Design review of a minibinder against the sulfur carrier protein FdhD

A phenylalanine on a β-strand, among aliphatic, polar and charged neighbours, marked the site examined here on FdhD, a sulfur carrier protein from Verrucomicrobiota. All structures were computed, and every shift in binding reflects a model's assessment of the interface rather than a measurement.

Target sequence: MHSHSPNQEILDSIRHCEVVAYSGEKHSIQPRDPVAIEEPLEIRVQGKALVVTMRTPGHDTELAAGYLWSEGIIQSPHDILEVAHCQRGSGLDNNILNVFLRQDIDLEDHQFHRFSYAASGCGLCGKSTIESIHTKFPAVQSEVRLSVRVMNGLLDTVKKCQPLFEKTGGLHAAALFTIKGELVEILEDVGRHNAVDKVIGSRVRKGHSKLEDHLLFVTSRASFEIVQKALSAQIPAIACASAPSSLAVEFAKANQQTLIGFMRSGRFNVYSRHDRLVTG

Starting binder, 64 residues: MTREEVEALAKELYERLRARGNPEDADLIELLANILQYFDENDDDLEAYLDTVAGILERIRRRQ

The predicted pose of the binder on its target:
Amino acid sequence: MHSHSPNQEILDSIRHCEVVAYSGEKHSIQPRDPVAIEEPLEIRVQGKALVVTMRTPGHDTELAAGYLWSEGIIQSPHDILEVAHCQRGSGLDNNILNVFLRQDIDLEDHQFHRFSYAASGCGLCGKSTIESIHTKFPAVQSEVRLSVRVMNGLLDTVKKCQPLFEKTGGLHAAALFTIKGELVEILEDVGRHNAVDKVIGSRVRKGHSKLEDHLLFVTSRASFEIVQKALSAQIPAIACASAPSSLAVEFAKANQQTLIGFMRSGRFNVYSRHDRLVTG
Amino acid sequence: MTREEVEALAKELYERLRARGNPEDADLIELLANILQYFDENDDDLEAYLDTVAGILERIRRRQ
């Protein structure tokens, strides 16, 4: 397993390009403007292509583990036997990642099960959107408390710890905090869902299967998919810098997650389970 | 490495690991070999798969 230094990780995650910078009615050529890398990653499981995603290189192992976890394909950190990029001579930049799972994991059953609950071709029979969505994961059972003071400080911490966003402005971040406000992990990607998978996958690769005393912060919108991915790891609280979607709010309510949006330094809105929040 | 070379290395390492009681690496090698059996000779992905497996097998050998 290769470990990258911070400087090598930055080099693997950005490219430079020439731009024309406008300021008022004037412009100048900037020959080496840094831009976040966006390249395809093909994830193969048991030798067969499963999915292709556009991502920022640097944490492919974690991305794949988080994807497989949040899709319900793996249910234990021990289900992954080996992860390796394709090696073709000069292939350090290979965009193909092989994941080898225990042989008793049935990929067809997991994939088929996920699609079967949405069998209605008309999609018009739902009187309640959330009642039509069949979740793969149980509702959160955790009854942790979240300090308002701690919540008010999270954005400032995230801003200090996004090195690629500081250089490029083009990346989303996902940050995992303890409920005490200690930063556990922050990872970045051009794709907001990929950033979440990287964080969850990092914990899975370190042997964790549940994050019941943690909060997930995302710099993007909290989409339905992001809240669902948090549920896969039993994360009781999700915060985002922007607006959550209506379906994300409904899903979080149904699954007992505290959903926080429009987080600023010292300000935020709570959309569900506000009873987890305590003053002091 | 060719298919034949990968298969030979896998067999050699499997036998050594089984004899030494290292079941996790032996199980991984068995999985890799089983997957290889289902590649057609003309599969576009065979060469990439062989390269990947060769890298894994070499890491296992060095841990010996």

The starting design, which the model could not place reliably on the target, was the first baseline.

Trial 1 changed binder leucine 31 to arginine and threonine 52 to leucine, and ranked worse. Helix 2 gained a charge and helix 3 lost a hydroxyl, but neither design had trustworthy contacts to explain the result.

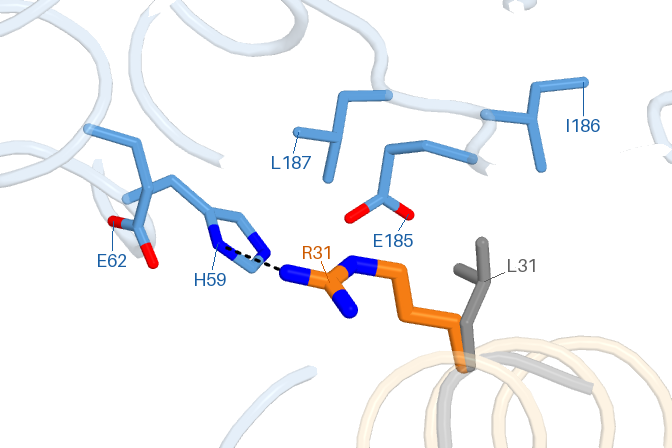
Leucine 31 to arginine near target His59, Glu62 and Glu185, with the old side chain gray, the new one orange and target residues blue. These views use one predicted model apiece and draw its polar contacts as dashes; the text counts only contacts that most of the models share.

With leucine 31 to asparagine and glutamate 47 to proline, predicted affinity fell in trial 2. Both replacements are generally poorer helix formers, though the uncertain placement left the cause open.

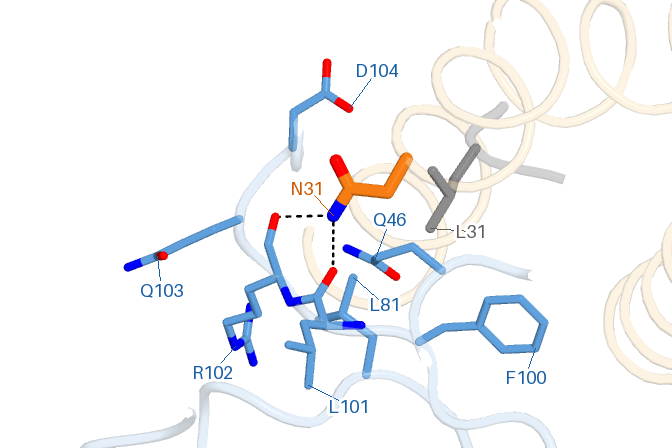
Leucine 31 to asparagine, with target Leu81, Phe100 and Arg102.

Trial 3 combined valine 6 to isoleucine, lysine 11 to arginine, asparagine 34 to valine and aspartate 51 to serine, and was predicted to bind more weakly. The changes spanned all three helices without producing a defined interface.

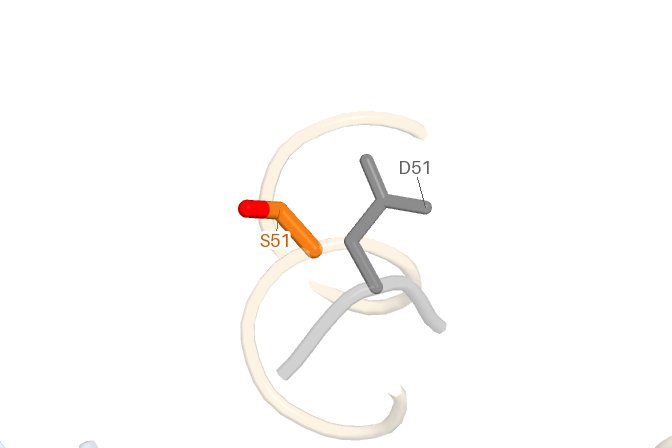
Aspartate 51 to serine, with no target residue close enough to draw.

Asparagine 34 to glutamine, aspartate 44 to glutamate, glutamate 47 to glutamine and arginine 59 to serine together ranked worse in trial 4. These exchanges among polar residues left the docking unresolved.

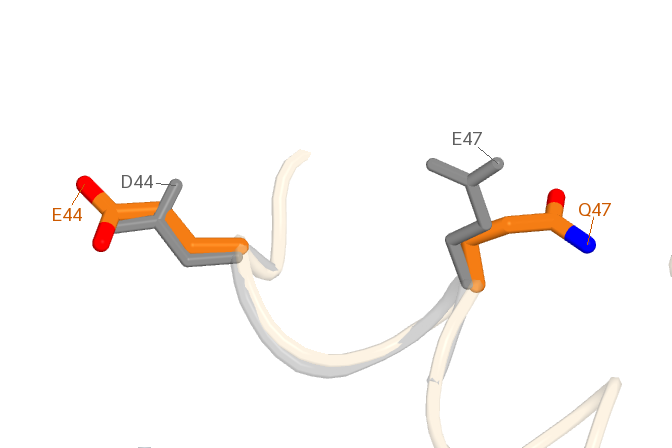
Glutamate 47 to glutamine and aspartate 44 to glutamate, with no target residue in range.

In trial 5, leucine 28 to glutamate on helix 2 and aspartate 51 to tyrosine on helix 3 lowered predicted affinity. Again there were no dependable contacts to interpret, and the starting design remained the baseline.

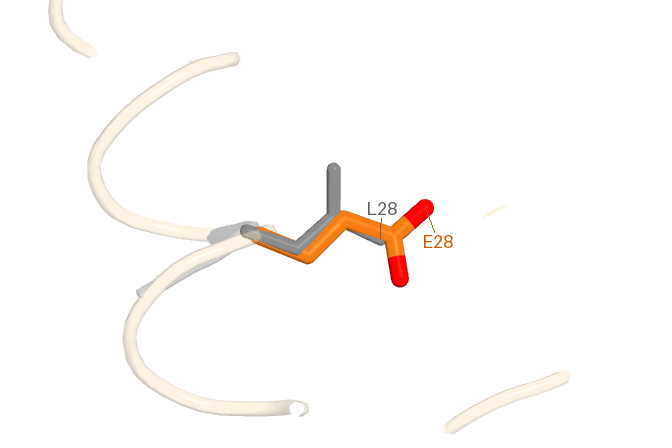
Leucine 28 to glutamate, with no target residue nearby.

Trial 6 changed asparagine 34 to leucine, aspartate 43 to proline, aspartate 44 to glycine and alanine 48 to proline, and ranked better. A defined interface appeared, with binder Leu34 on helix 2 against target Gln103, and binder Pro48 against target Cys86 and Arg88. Leucine offers more nonpolar surface than asparagine, and Pro48 lay in the first turn of helix 3, where proline is readily tolerated. Binder Pro43 and Gly44 made no lasting contact but may have reshaped the preceding loop. No change could be credited alone, and all four entered the new baseline.

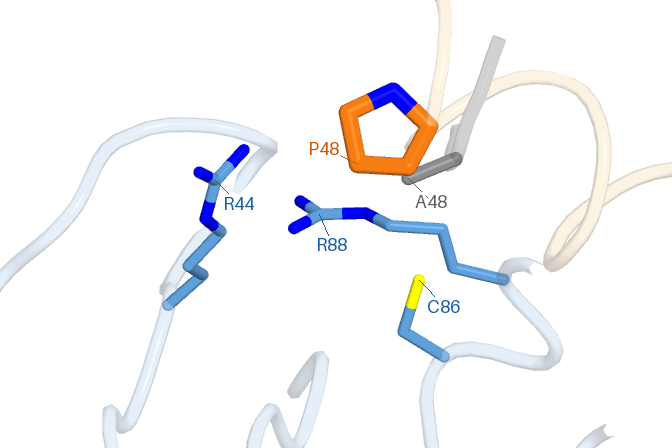
Alanine 48 to proline, with target Arg44, Cys86 and Arg88.

Aspartate 27 to glutamate and threonine 52 to glutamine made predicted affinity fall sharply in trial 7. Binder Asp27 had rested on target Leu81 and formed a salt bridge with Arg102. Binder Thr52 had fitted against target Ala84 and Asn98, hydrogen bonding to the latter. The variant could no longer be placed despite keeping the charge and polarity, suggesting that side-chain length mattered at one or both positions.

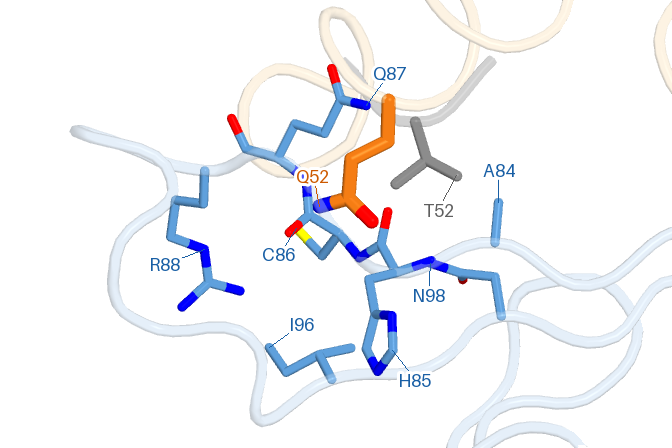
Threonine 52 to glutamine, with target Ala84, Ile96 and Asn98.

Trial 8, leucine 31 to arginine with isoleucine 56 to valine, ranked far worse. Binder Leu31 had covered target Leu81, Glu82 and Phe100, while binder Ile56 met target Glu82, Ala84 and Phe100 from helix 3. Adding a charge and removing a carbon probably disrupted this shared nonpolar packing, and the docking became uncertain.

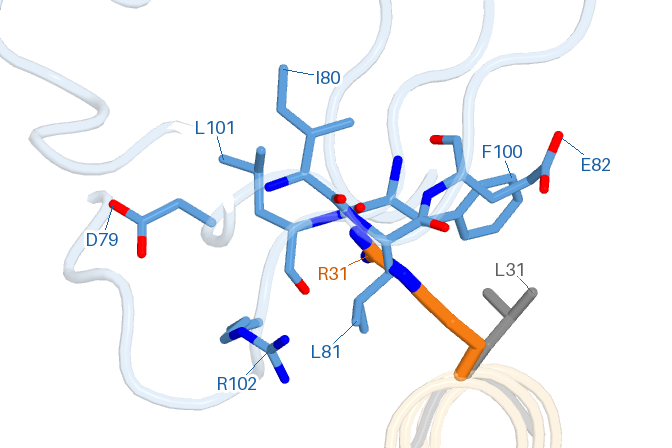
Leucine 31 to arginine, with target Leu81, Glu82 and Phe100.

Trial 9 changed glutamate 30 to phenylalanine, leucine 31 to valine, valine 53 to histidine and arginine 59 to lysine, and was predicted to bind far more weakly. In the baseline, binder Glu30 and Arg59 formed salt bridges with target Arg102 and Glu82, respectively, and binder Val53 grazed target Phe100. Losing the acid, shortening Leu31 or either other change could have accounted for the loss of a defined interface.

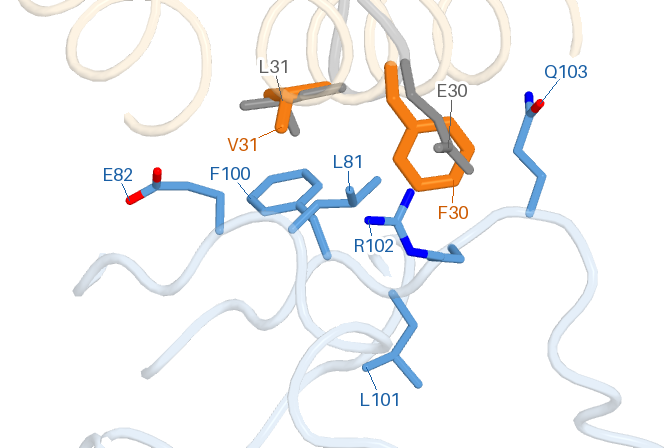
Glutamate 30 to phenylalanine and leucine 31 to valine, with target Leu81, Phe100 and Arg102.

With valine 6 to isoleucine, glutamate 7 to tyrosine, alanine 19 to arginine and leucine 34 to valine, trial 10 ranked far worse. Its placement was unreliable. Of these binder positions, only 34 had steadily touched the target, at Gln103. Valine has less reach and suits helices less well than leucine, but the three helix 1 changes might also have disturbed the fold.

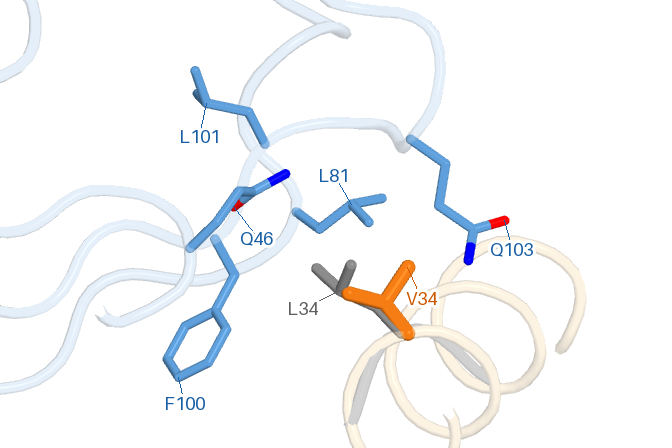
Leucine 34 to valine, with target Gln46, Phe100 and Gln103.

Trial 11 changed leucine 31 to isoleucine and alanine 33 to tyrosine, and predicted affinity dropped steeply. Binder Ala33 had only brushed target Gln103. A bulky ring there, or altered branching against target Phe100 at position 31, may explain why no clear binding mode survived.

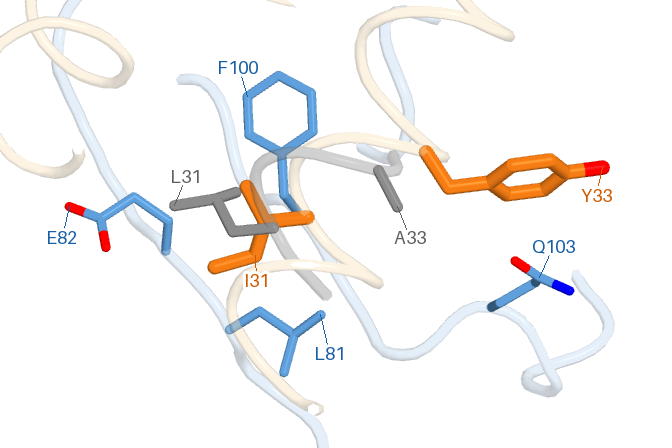
Leucine 31 to isoleucine and alanine 33 to tyrosine, with target Leu81, Glu82, Phe100 and Gln103.

Trial 12 changed leucine 46 to aspartate and tyrosine 49 to phenylalanine, and predicted affinity rose sharply. In the binder's loop, Leu46 had made no steady contact, whereas Asp46 formed a salt bridge with target Arg44. Binder Phe49 lay against target Gly47 and Phe100 as the tyrosine had, so that packing apparently needed no hydroxyl. Binder Asp51 also gained a hydrogen bond to the backbone of target Gln87. The new charge pair was a plausible contributor, although neither change was tested alone. Both were carried into the baseline.

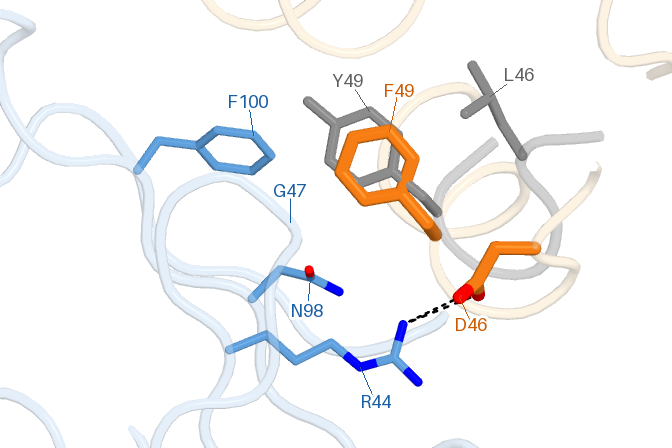
Tyrosine 49 to phenylalanine and leucine 46 to aspartate, with target Arg44, Gly47 and Phe100.

Glutamine 37 to lysine and arginine 59 to proline ranked far worse in trial 13. Binder position 37 traded a hydrogen bond to target Gln103 for a salt bridge with Asp104, while position 59 lost its bridge to target Glu82. Binder Glu30 lost its hydrogen bond to the backbone of target Gln103, and binder Leu34 shifted from that residue to target Leu81. A new bridge from binder Glu47 to target Arg88 did not compensate, perhaps because proline also distorted helix 3.

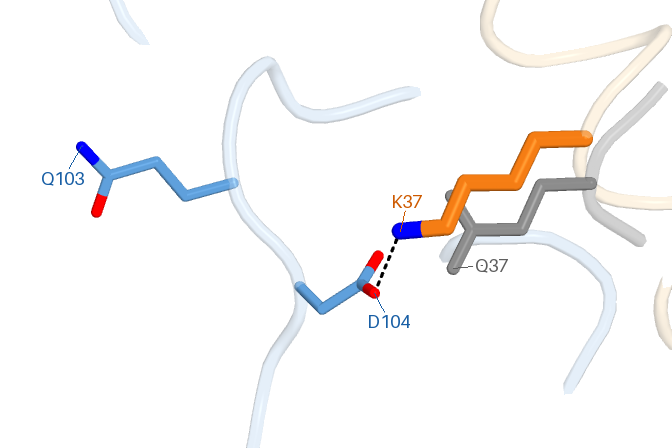
Glutamine 37 to lysine, with target Gln103 and Asp104.

Trial 14 combined tyrosine 14 to arginine, arginine 20 to alanine, glutamate 30 to isoleucine and aspartate 40 to glutamate, and was predicted to bind much more weakly. Among these, only binder Glu30 had engaged the target, lying along Leu81, pairing with Arg102 and hydrogen bonding to the Gln103 backbone. Isoleucine can make neither polar interaction, a likely reason the placement became uncertain, though the other changes may have contributed.

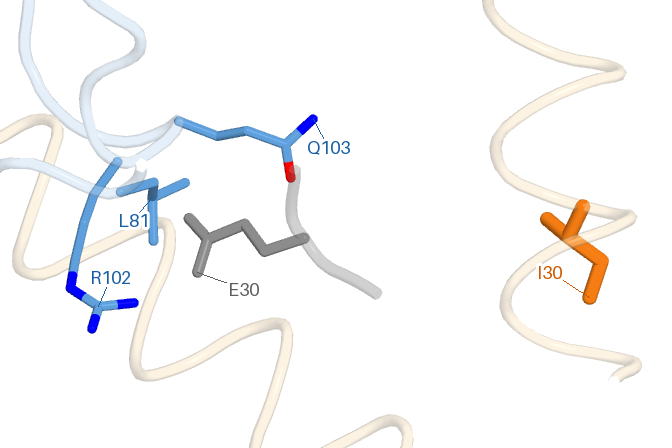
Glutamate 30 to isoleucine, with target Leu81, Arg102 and Gln103.

Leucine 28 to serine and glutamate 41 to glutamine left predicted affinity about the same in trial 15. Neither helix 2 position held a steady target contact before or after. Binder Pro48 picked up packing against target Cys86, binder Gln37 lost its hydrogen bond to target Gln103, and the baseline was kept.

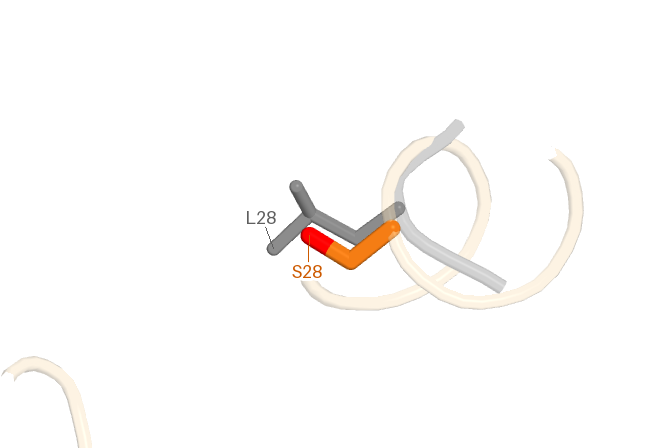
Leucine 28 to serine, with no target residue within drawing distance.

Trial 16 changed aspartate 27 to methionine and glycine 55 to lysine, and ranked far worse. Methionine could not replace the salt bridge to target Arg102, and lysine added bulk and charge where binder Gly55 had skimmed target Gln87. Either might explain why the variant had no reliable placement.

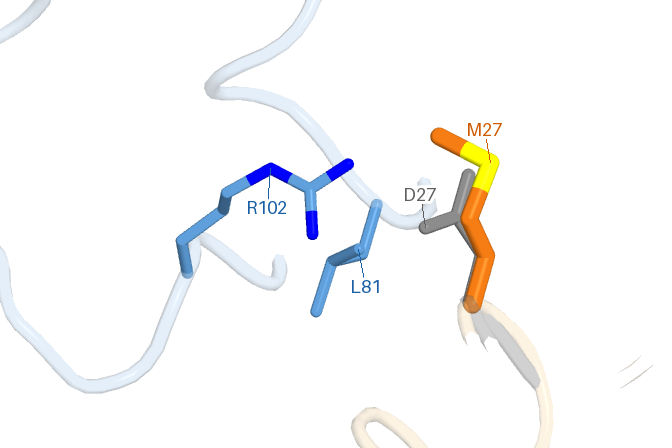
Aspartate 27 to methionine, with target Leu81 and Arg102.

The best design came from trial 12 and ranked far better than the start, with a confidently predicted interface. It carried Leu34, Pro43, Gly44 and Pro48 from trial 6, plus Asp46 and Phe49.

Final binder: MTREEVEALAKELYERLRARGNPEDADLIELLALILQYFDENPGDDEPFLDTVAGILERIRRRQ

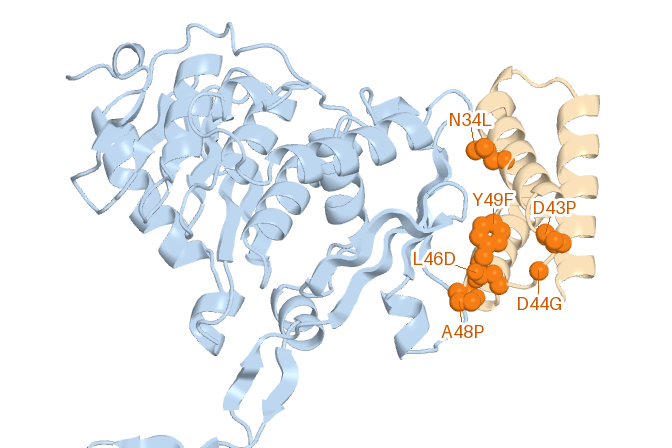
The final complex, with the target pale blue, the binder pale orange and side chains that differ from the start as orange spheres.

The predictions favored nonpolar cover for target Phe100, supplied by binder Leu31, Phe49 and Ile56. Binder Leu34 extended the packing to target Gln46 and Gln103, while binder Tyr38 and Pro48 met target Gly47 and Ile96, respectively. Around this centre they favored complementary charges: binder acids at 27 and 30 for target Arg102, an acid at 46 for target Arg44, and arginine at 59 for target Glu82. Hydrogen bonds joined binder Gln37 to target Gln103, binder Thr52 to target Asn98, and binder Asp51 to the target backbone at Gln87 and Arg88.

Because changes always came in groups, each warning is an inference. The predictions argued against replacing binder Leu31, even with isoleucine, and against removing the acids at 27 and 30, shortening Leu34 or Ile56, enlarging Ala33, Thr52 or Gly55, or putting proline late in helix 3.